# Editing a nanobody against a DUF3227 domain-containing protein

The target is a DUF3227 domain-containing protein from Candidatus Bathyarchaeota archaeon.

Target sequence: MREIEVLKIMSQNILETLEMYASRDRQLFVKVVRRGLNETLGSAAAETLIYYLGGNEALHDPSIIVDKFRAVLGIGADTIFKHIIREMEKLKIIHFDE

Starting nanobody, numbered sequentially: EVQLVESGGGLVQPGGSLRLSCAASGFSLSDYNVSWVRQAPGKGLEWIGTILEVGITIYNPSLKSLVTISRDNSKNTLYLQMNSLRAEDTATYYCAAHQLEDDDDFSYIKDYWGQGTTVTVSS

Here is the predicted structure of the unmutated complex.
């Protein structure tokens, strides 16, 4: 119930959400994005997508991730962003700041 | 004229299989990233998967085991094979071609969409 509503909210603010996670811990952000892509899509698809982003350096910049995912996948980018954000929530990157 | 036309929809029983086609004219599908997308009645768009211009396919993780996307460049046609169909797979199915046009000082996205083909999974 609330999961669907949370996903809609996150979808509407994807870039802001990714920037918030990246600003908390850039190195962990990069690892979680790469790992999340590999776990979600399989290594061949994930590494091809990272190549289309501009390589590993692009993973440091949420704006590049958003722009390039949308150019490659169209509306499928939103599906992938939701999975990435869900993985970051599981690691409590933002909620562990107490 | 640039066109995408989906076909192969219809009525199917639960547990059945269907293969949908997306025929392109006026451009080559092998120059584009091409997606299958569906929309159930009263719902938003749901991405099924994308075949990249280099031939690698990326799927929605929730649908990965149920669908296969392929392309036949000699026929300029994209296919979606669906198995073990359920009532919730009832939807209009679209193909969409995406390409980032990169002129030196300007980038933009170029999208072509078909009209859709309707699949009804009837209990």

Every structure and outcome here is a computational prediction, not a laboratory measurement.

## N to V at position 33, L to W at position 52

Binder N33 rests against target V72, and binder L52 against target T48 and Y52. Relative to the starting design, our first incumbent, these edits make a poorer predicted binder. The mutant has no reliable placement; tryptophan may be too bulky, though either edit could be responsible.

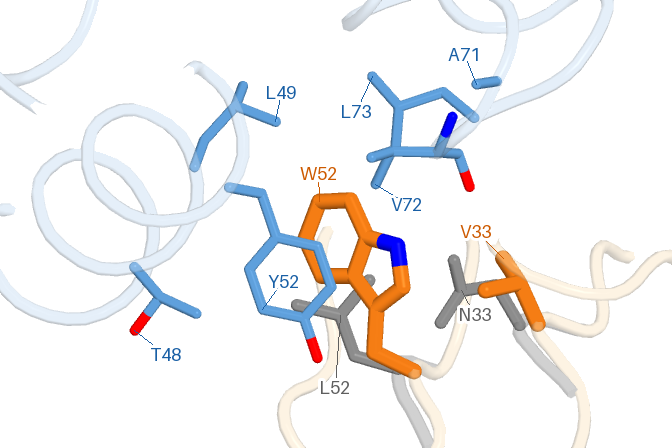
W52 and V33 overlaid on the earlier pose near target T48, Y52 and V72, with old side chains gray, new ones orange and target residues blue. Each close-up shows one of several predicted models, with close polar atoms joined by dashes; the discussion ignores those that don't recur across predictions.

## E to D at position 53, V to T at position 54

Both CDR2 residues graze target Y52. Judged against the incumbent, the pair confers diminished predicted binding. No dependable complex emerges, but threonine may add polarity where a hydrophobic side chain is preferred.

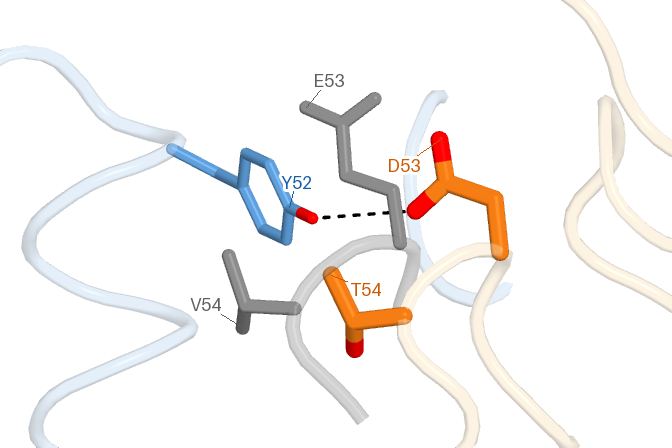
The new D53 and T54 beside target Y52.

## L to D at position 52, Y to A at position 59

Binder L52 meets target T48 and Y52, while binder Y59 brushes target L41. This form is predicted to perform worse than the incumbent. Its placement is uncertain, and putting a charge at a nonpolar contact is a plausible cost.

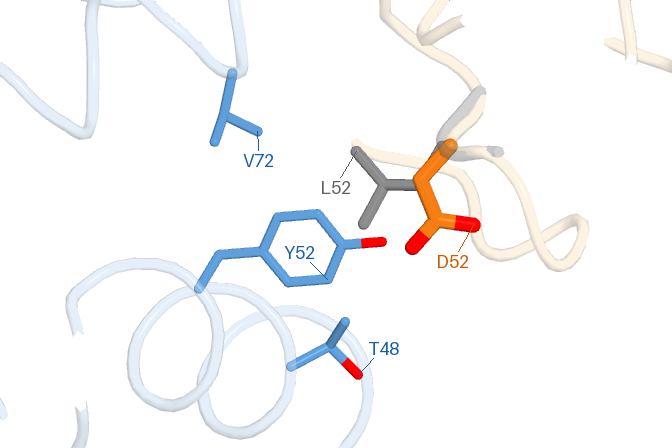
D52 overlaid on the earlier pose near target T48, Y52 and V72.

## S to F at position 35, Y to I at position 59

Binder S35, in CDR1, only just reaches target L73, as binder Y59 does target L41. Predicted affinity turns out lower, with no settled pose. There may be too little room for a ring at position 35.

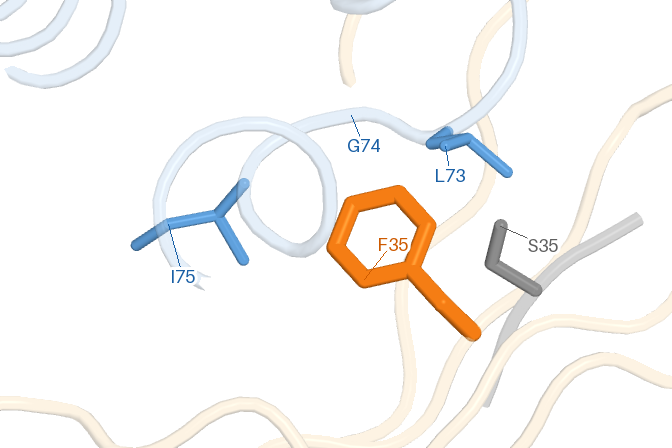
The new F35 near target L73, G74 and I75.

## I to R at position 56, I to M at position 58

In CDR2, I56 lies against target T48, and I58 against target L41 and L49. The mutant is expected to fall short of the incumbent. It cannot be placed confidently; two flexible side chains, one charged, may cover this surface less well than isoleucines.

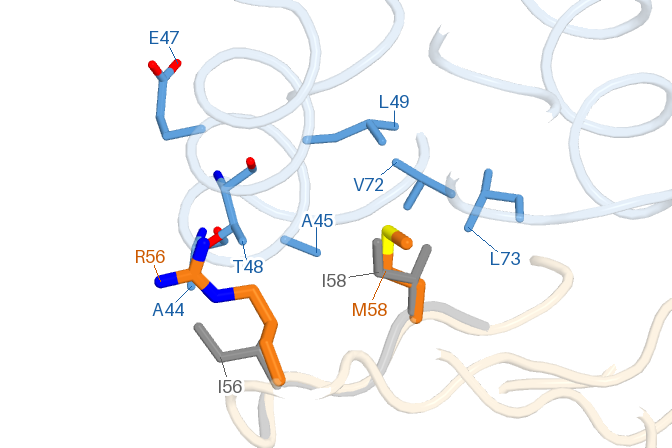
R56 and M58 overlaid on the earlier pose near target A45, T48 and L49.

## E to D at position 53, H to R at position 98

Binder E53 skims target Y52, and H98 in CDR3 sits against target L73 and G74. Relative to the incumbent, these edits make a better predicted binder, and both carry forward.

D53 now hydrogen-bonds to target Y52, and R98 lies against target A71 and G74. Binder V54 also settles onto target Y52, while binder L52 loses target T48. The shorter acid may position its carboxylate better, and arginine may reach the helix end more easily. Neither contribution is isolated.

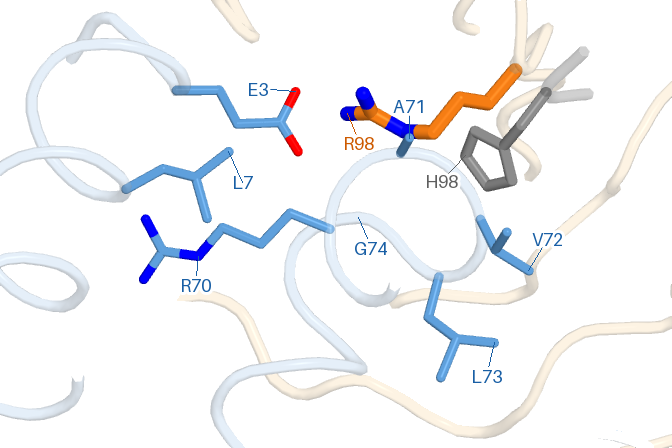
The new R98 near target R70, A71 and G74.

## D to E at position 53, R to I at position 98

Binder D53 hydrogen-bonds to target Y52, and binder R98 contacts target A71 and G74. Judged against the new incumbent, the pair confers greatly diminished predicted binding. No trustworthy pose results. Isoleucine lacks arginine's reach and polar tip, which may matter alongside the reversal at 53.

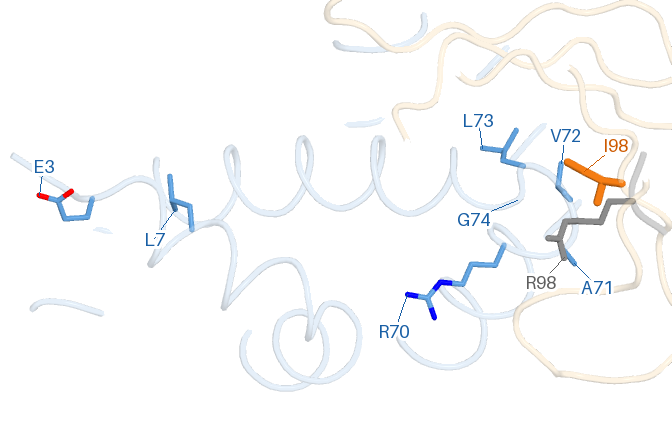
The new I98 near target A71 and G74.

## D to Q at position 53, R to W at position 98

The same contacts with target Y52, A71 and G74 are involved. This form is predicted to perform far worse than the incumbent. Its geometry is unresolved, but the result suggests bulk alone cannot replace arginine.

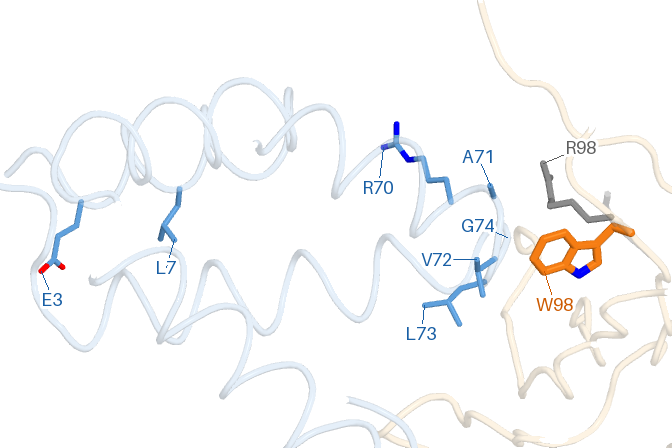
The new W98 near target A71 and G74.

## N to L at position 33, R to Q at position 98

Binder N33 lightly touches target Y52 and V72, while binder R98 meets target A71 and G74. Computed affinity turns out much lower, without a reliable pose. Glutamine may be too short, and leucine removes a polar group from CDR1.

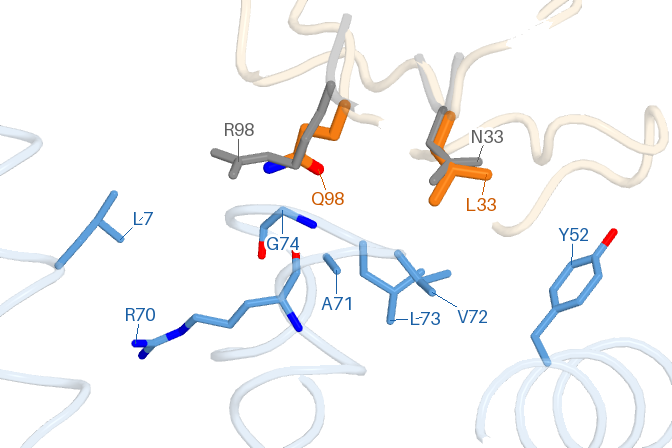
The new L33 and Q98 near target Y52, A71 and V72.

## V to I at position 54, I to V at position 109

Binder V54 leans on target Y52, and I109 in CDR3 on target A71. The mutant is expected to surpass the incumbent, and both edits are kept.

Each residue retains its partner, so these contacts do not explain the gain; a subtly better fit is possible. In this model, binder R98 hydrogen-bonds to the backbone of target R70 and A71, and binder N33 to target Y52.

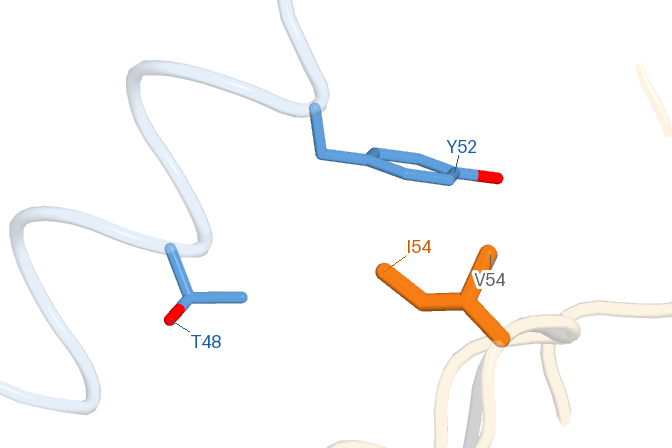
The new I54 near target T48 and Y52.

## Y to D at position 59, R to Y at position 98

Binder Y59 grazes target L41, while binder R98 bonds to the target backbone and touches G74. Relative to the incumbent, these edits make a much poorer predicted binder. The pose is uncertain. Tyrosine probably cannot reproduce arginine's hydrogen bonds, and aspartate may be unwelcome beside a leucine.

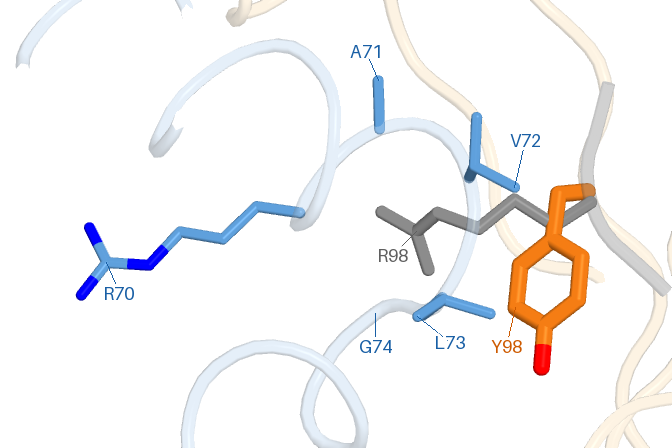
Y98 overlaid on the earlier pose near target R70, A71 and G74.

## R to M at position 98, V to Y at position 109

Binder R98 bonds to the backbone of target R70 and A71, and binder V109 touches that same alanine. Judged against the incumbent, the pair confers sharply diminished predicted binding.

M98 rests on target L73 without those bonds, and Y109 contacts target R70 and A71. Binder I58 gains target L73, but target Y52 loses its hydrogen bond with binder N33 and its packing with binder D53. The added contacts apparently cannot repay these losses.

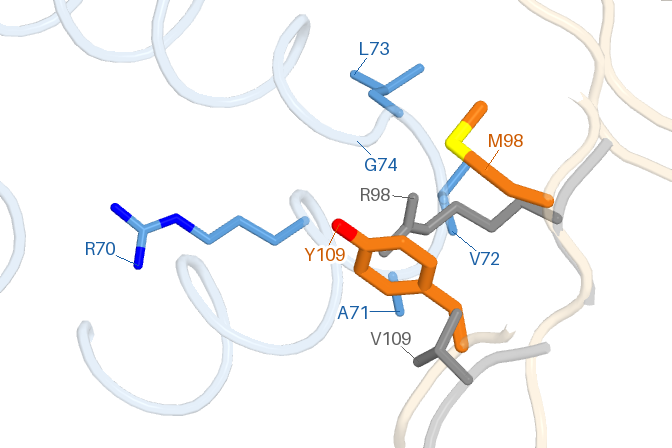
The new M98 and Y109 near target R70, A71 and L73.

## I to Y at position 54, R to E at position 98

Binder I54 sits against target Y52, and binder R98 holds the backbone of target R70 and A71. This form is predicted to perform far worse than the incumbent. No clear pose emerges, but a carboxylate would likely repel the carbonyl oxygens that suit arginine.

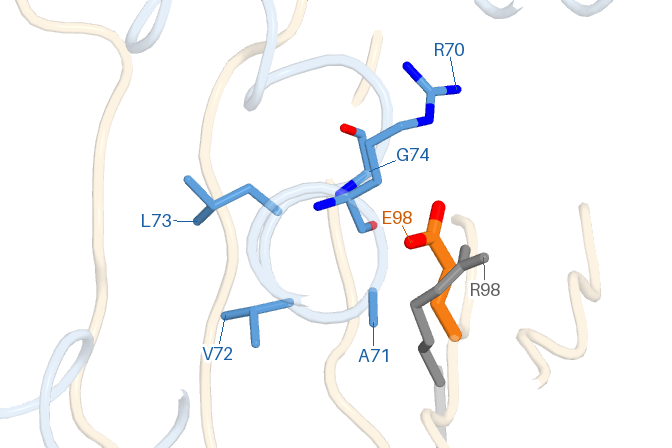
The new E98 near target R70, A71 and G74.

## N to E at position 33, I to V at position 58

Binder N33 hydrogen-bonds to target Y52, and binder I58 contacts target L41. Modelled affinity turns out much lower, and placement is unreliable. Valine may underfill the hydrophobic patch, while glutamate may bury a charge.

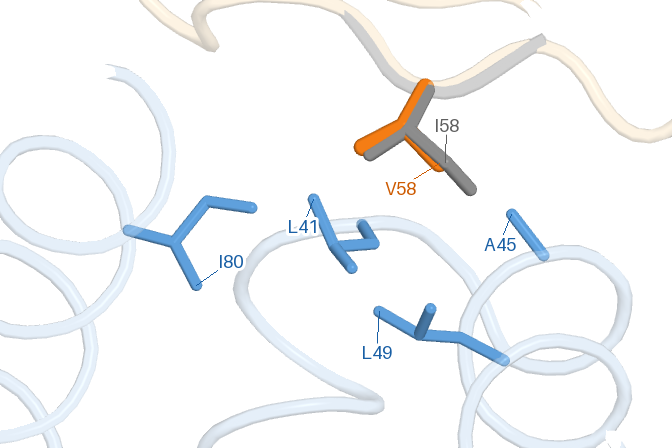
V58 overlaid on the earlier pose near target L41, L49 and I80.

## Y to F at position 32, I to L at position 58

Binder Y32, in CDR1, has no consistent target contact, while binder I58 meets target L41. The mutant is expected to surpass the incumbent, and both edits carry forward.

F32 likewise has no steady partner, but L58 reaches target L41, L49 and L73. Leucine's different branching plausibly fits this cluster better, although an indirect effect of F32 cannot be excluded.

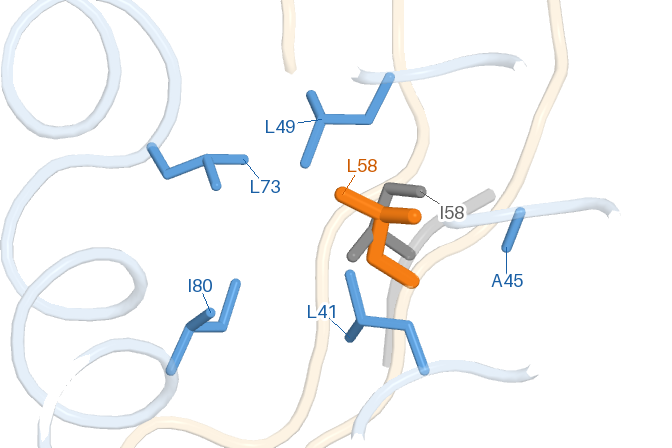
The new L58 near target L41, L49 and L73.

## D to E at position 53, R to G at position 98

Binder D53 touches and hydrogen-bonds to target Y52, while binder R98 engages target R70, A71 and G74. Relative to the incumbent, these edits make a far poorer predicted binder. E53 preserves both interactions with the tyrosine, whereas G98 makes no lasting contact, so losing arginine is the likelier cause.

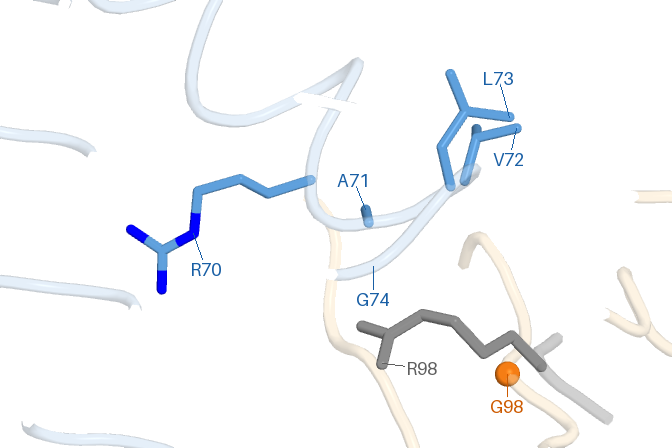
The new G98 near target R70, A71 and G74.

## L to F at position 58, Y to I at position 59

Binder L58 nestles among target L41, L49 and L73, and binder Y59 brushes the first of these. Judged against the incumbent, the pair confers greatly diminished predicted binding. There is no dependable pose. The rigid ring may crowd the cluster, or losing Y59 may be costly.

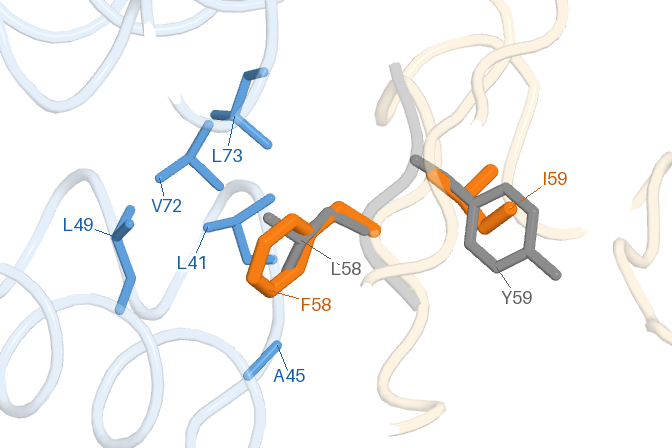
The new F58 and I59 near target L41, L49 and L73.

## L to F at position 52, D to T at position 53

Both binder residues lie against target Y52, with D53 also hydrogen-bonding to it. This form is predicted to perform far worse than the incumbent.

F52 spreads across target T48, L49, Y52, V72 and L73, while T53 scarcely reaches the tyrosine. The lost hydrogen bond, or strain from the larger ring, may outweigh the broader contact.

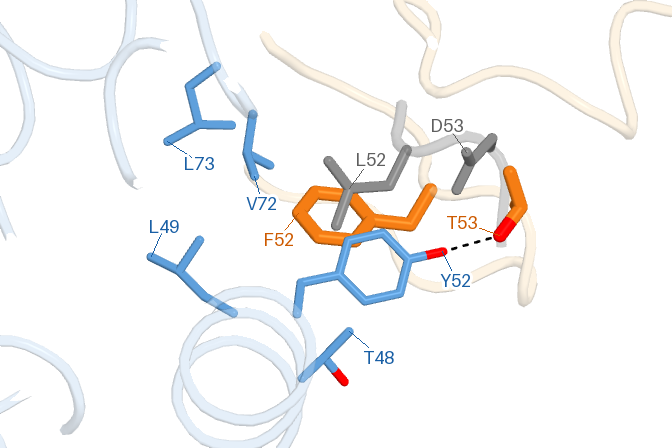
The new F52 and T53 near target T48, Y52 and L73.

## The final design and what the target wants

The best design overall carries binder F32, D53, I54, L58, R98 and V109. It is predicted to bind far better than the start, with moderate confidence in the modelled interface.

Final sequence: EVQLVESGGGLVQPGGSLRLSCAASGFSLSDFNVSWVRQAPGKGLEWIGTILDIGITLYNPSLKSLVTISRDNSKNTLYLQMNSLRAEDTATYYCAARQLEDDDDFSYVKDYWGQGTTVTVSS

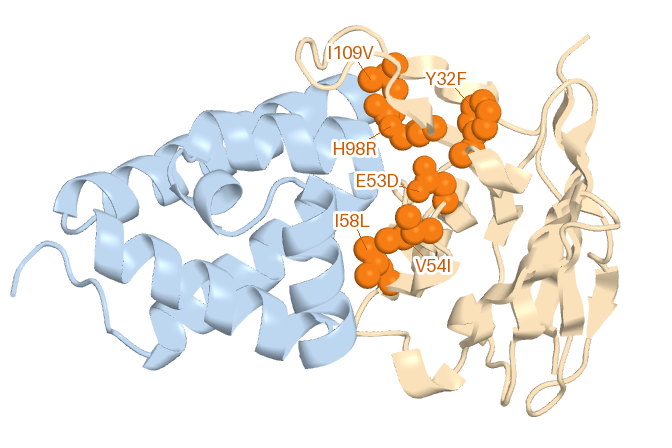
The final complex, with the target pale blue, the binder pale orange and side chains changed from the start as orange spheres.

The predictions favor a hydrophobic face with well-placed polar contacts, although paired edits make each single-position preference an inference.

At binder position 98 they favor arginine, whose long side chain donates hydrogen bonds to the backbone of target R70 and A71. Every mutant replacing it fares far worse. Around target Y52, they favor hydrogen bonds from binder N33 and D53, flanked by aliphatic L52 and I54.

Binder L58 suits target L41, L49 and L73, with binder T50 and I56 covering the adjoining surface. Binder L100, F106 and V109 gather around target A71. Framework V37, L45 and W47 meet target I75, and binder P61 meets target T40 and H83; these framework positions remain untested.

The predictions argue against aromatic rings at binder positions 35, 52 and 58, and against new charges at 33, 52 and 56. Replacing binder Y59 also accompanies a loss each time, despite its slight contact. On the hydrophobic face, they favor small adjustments of aliphatic shape over large additions of bulk.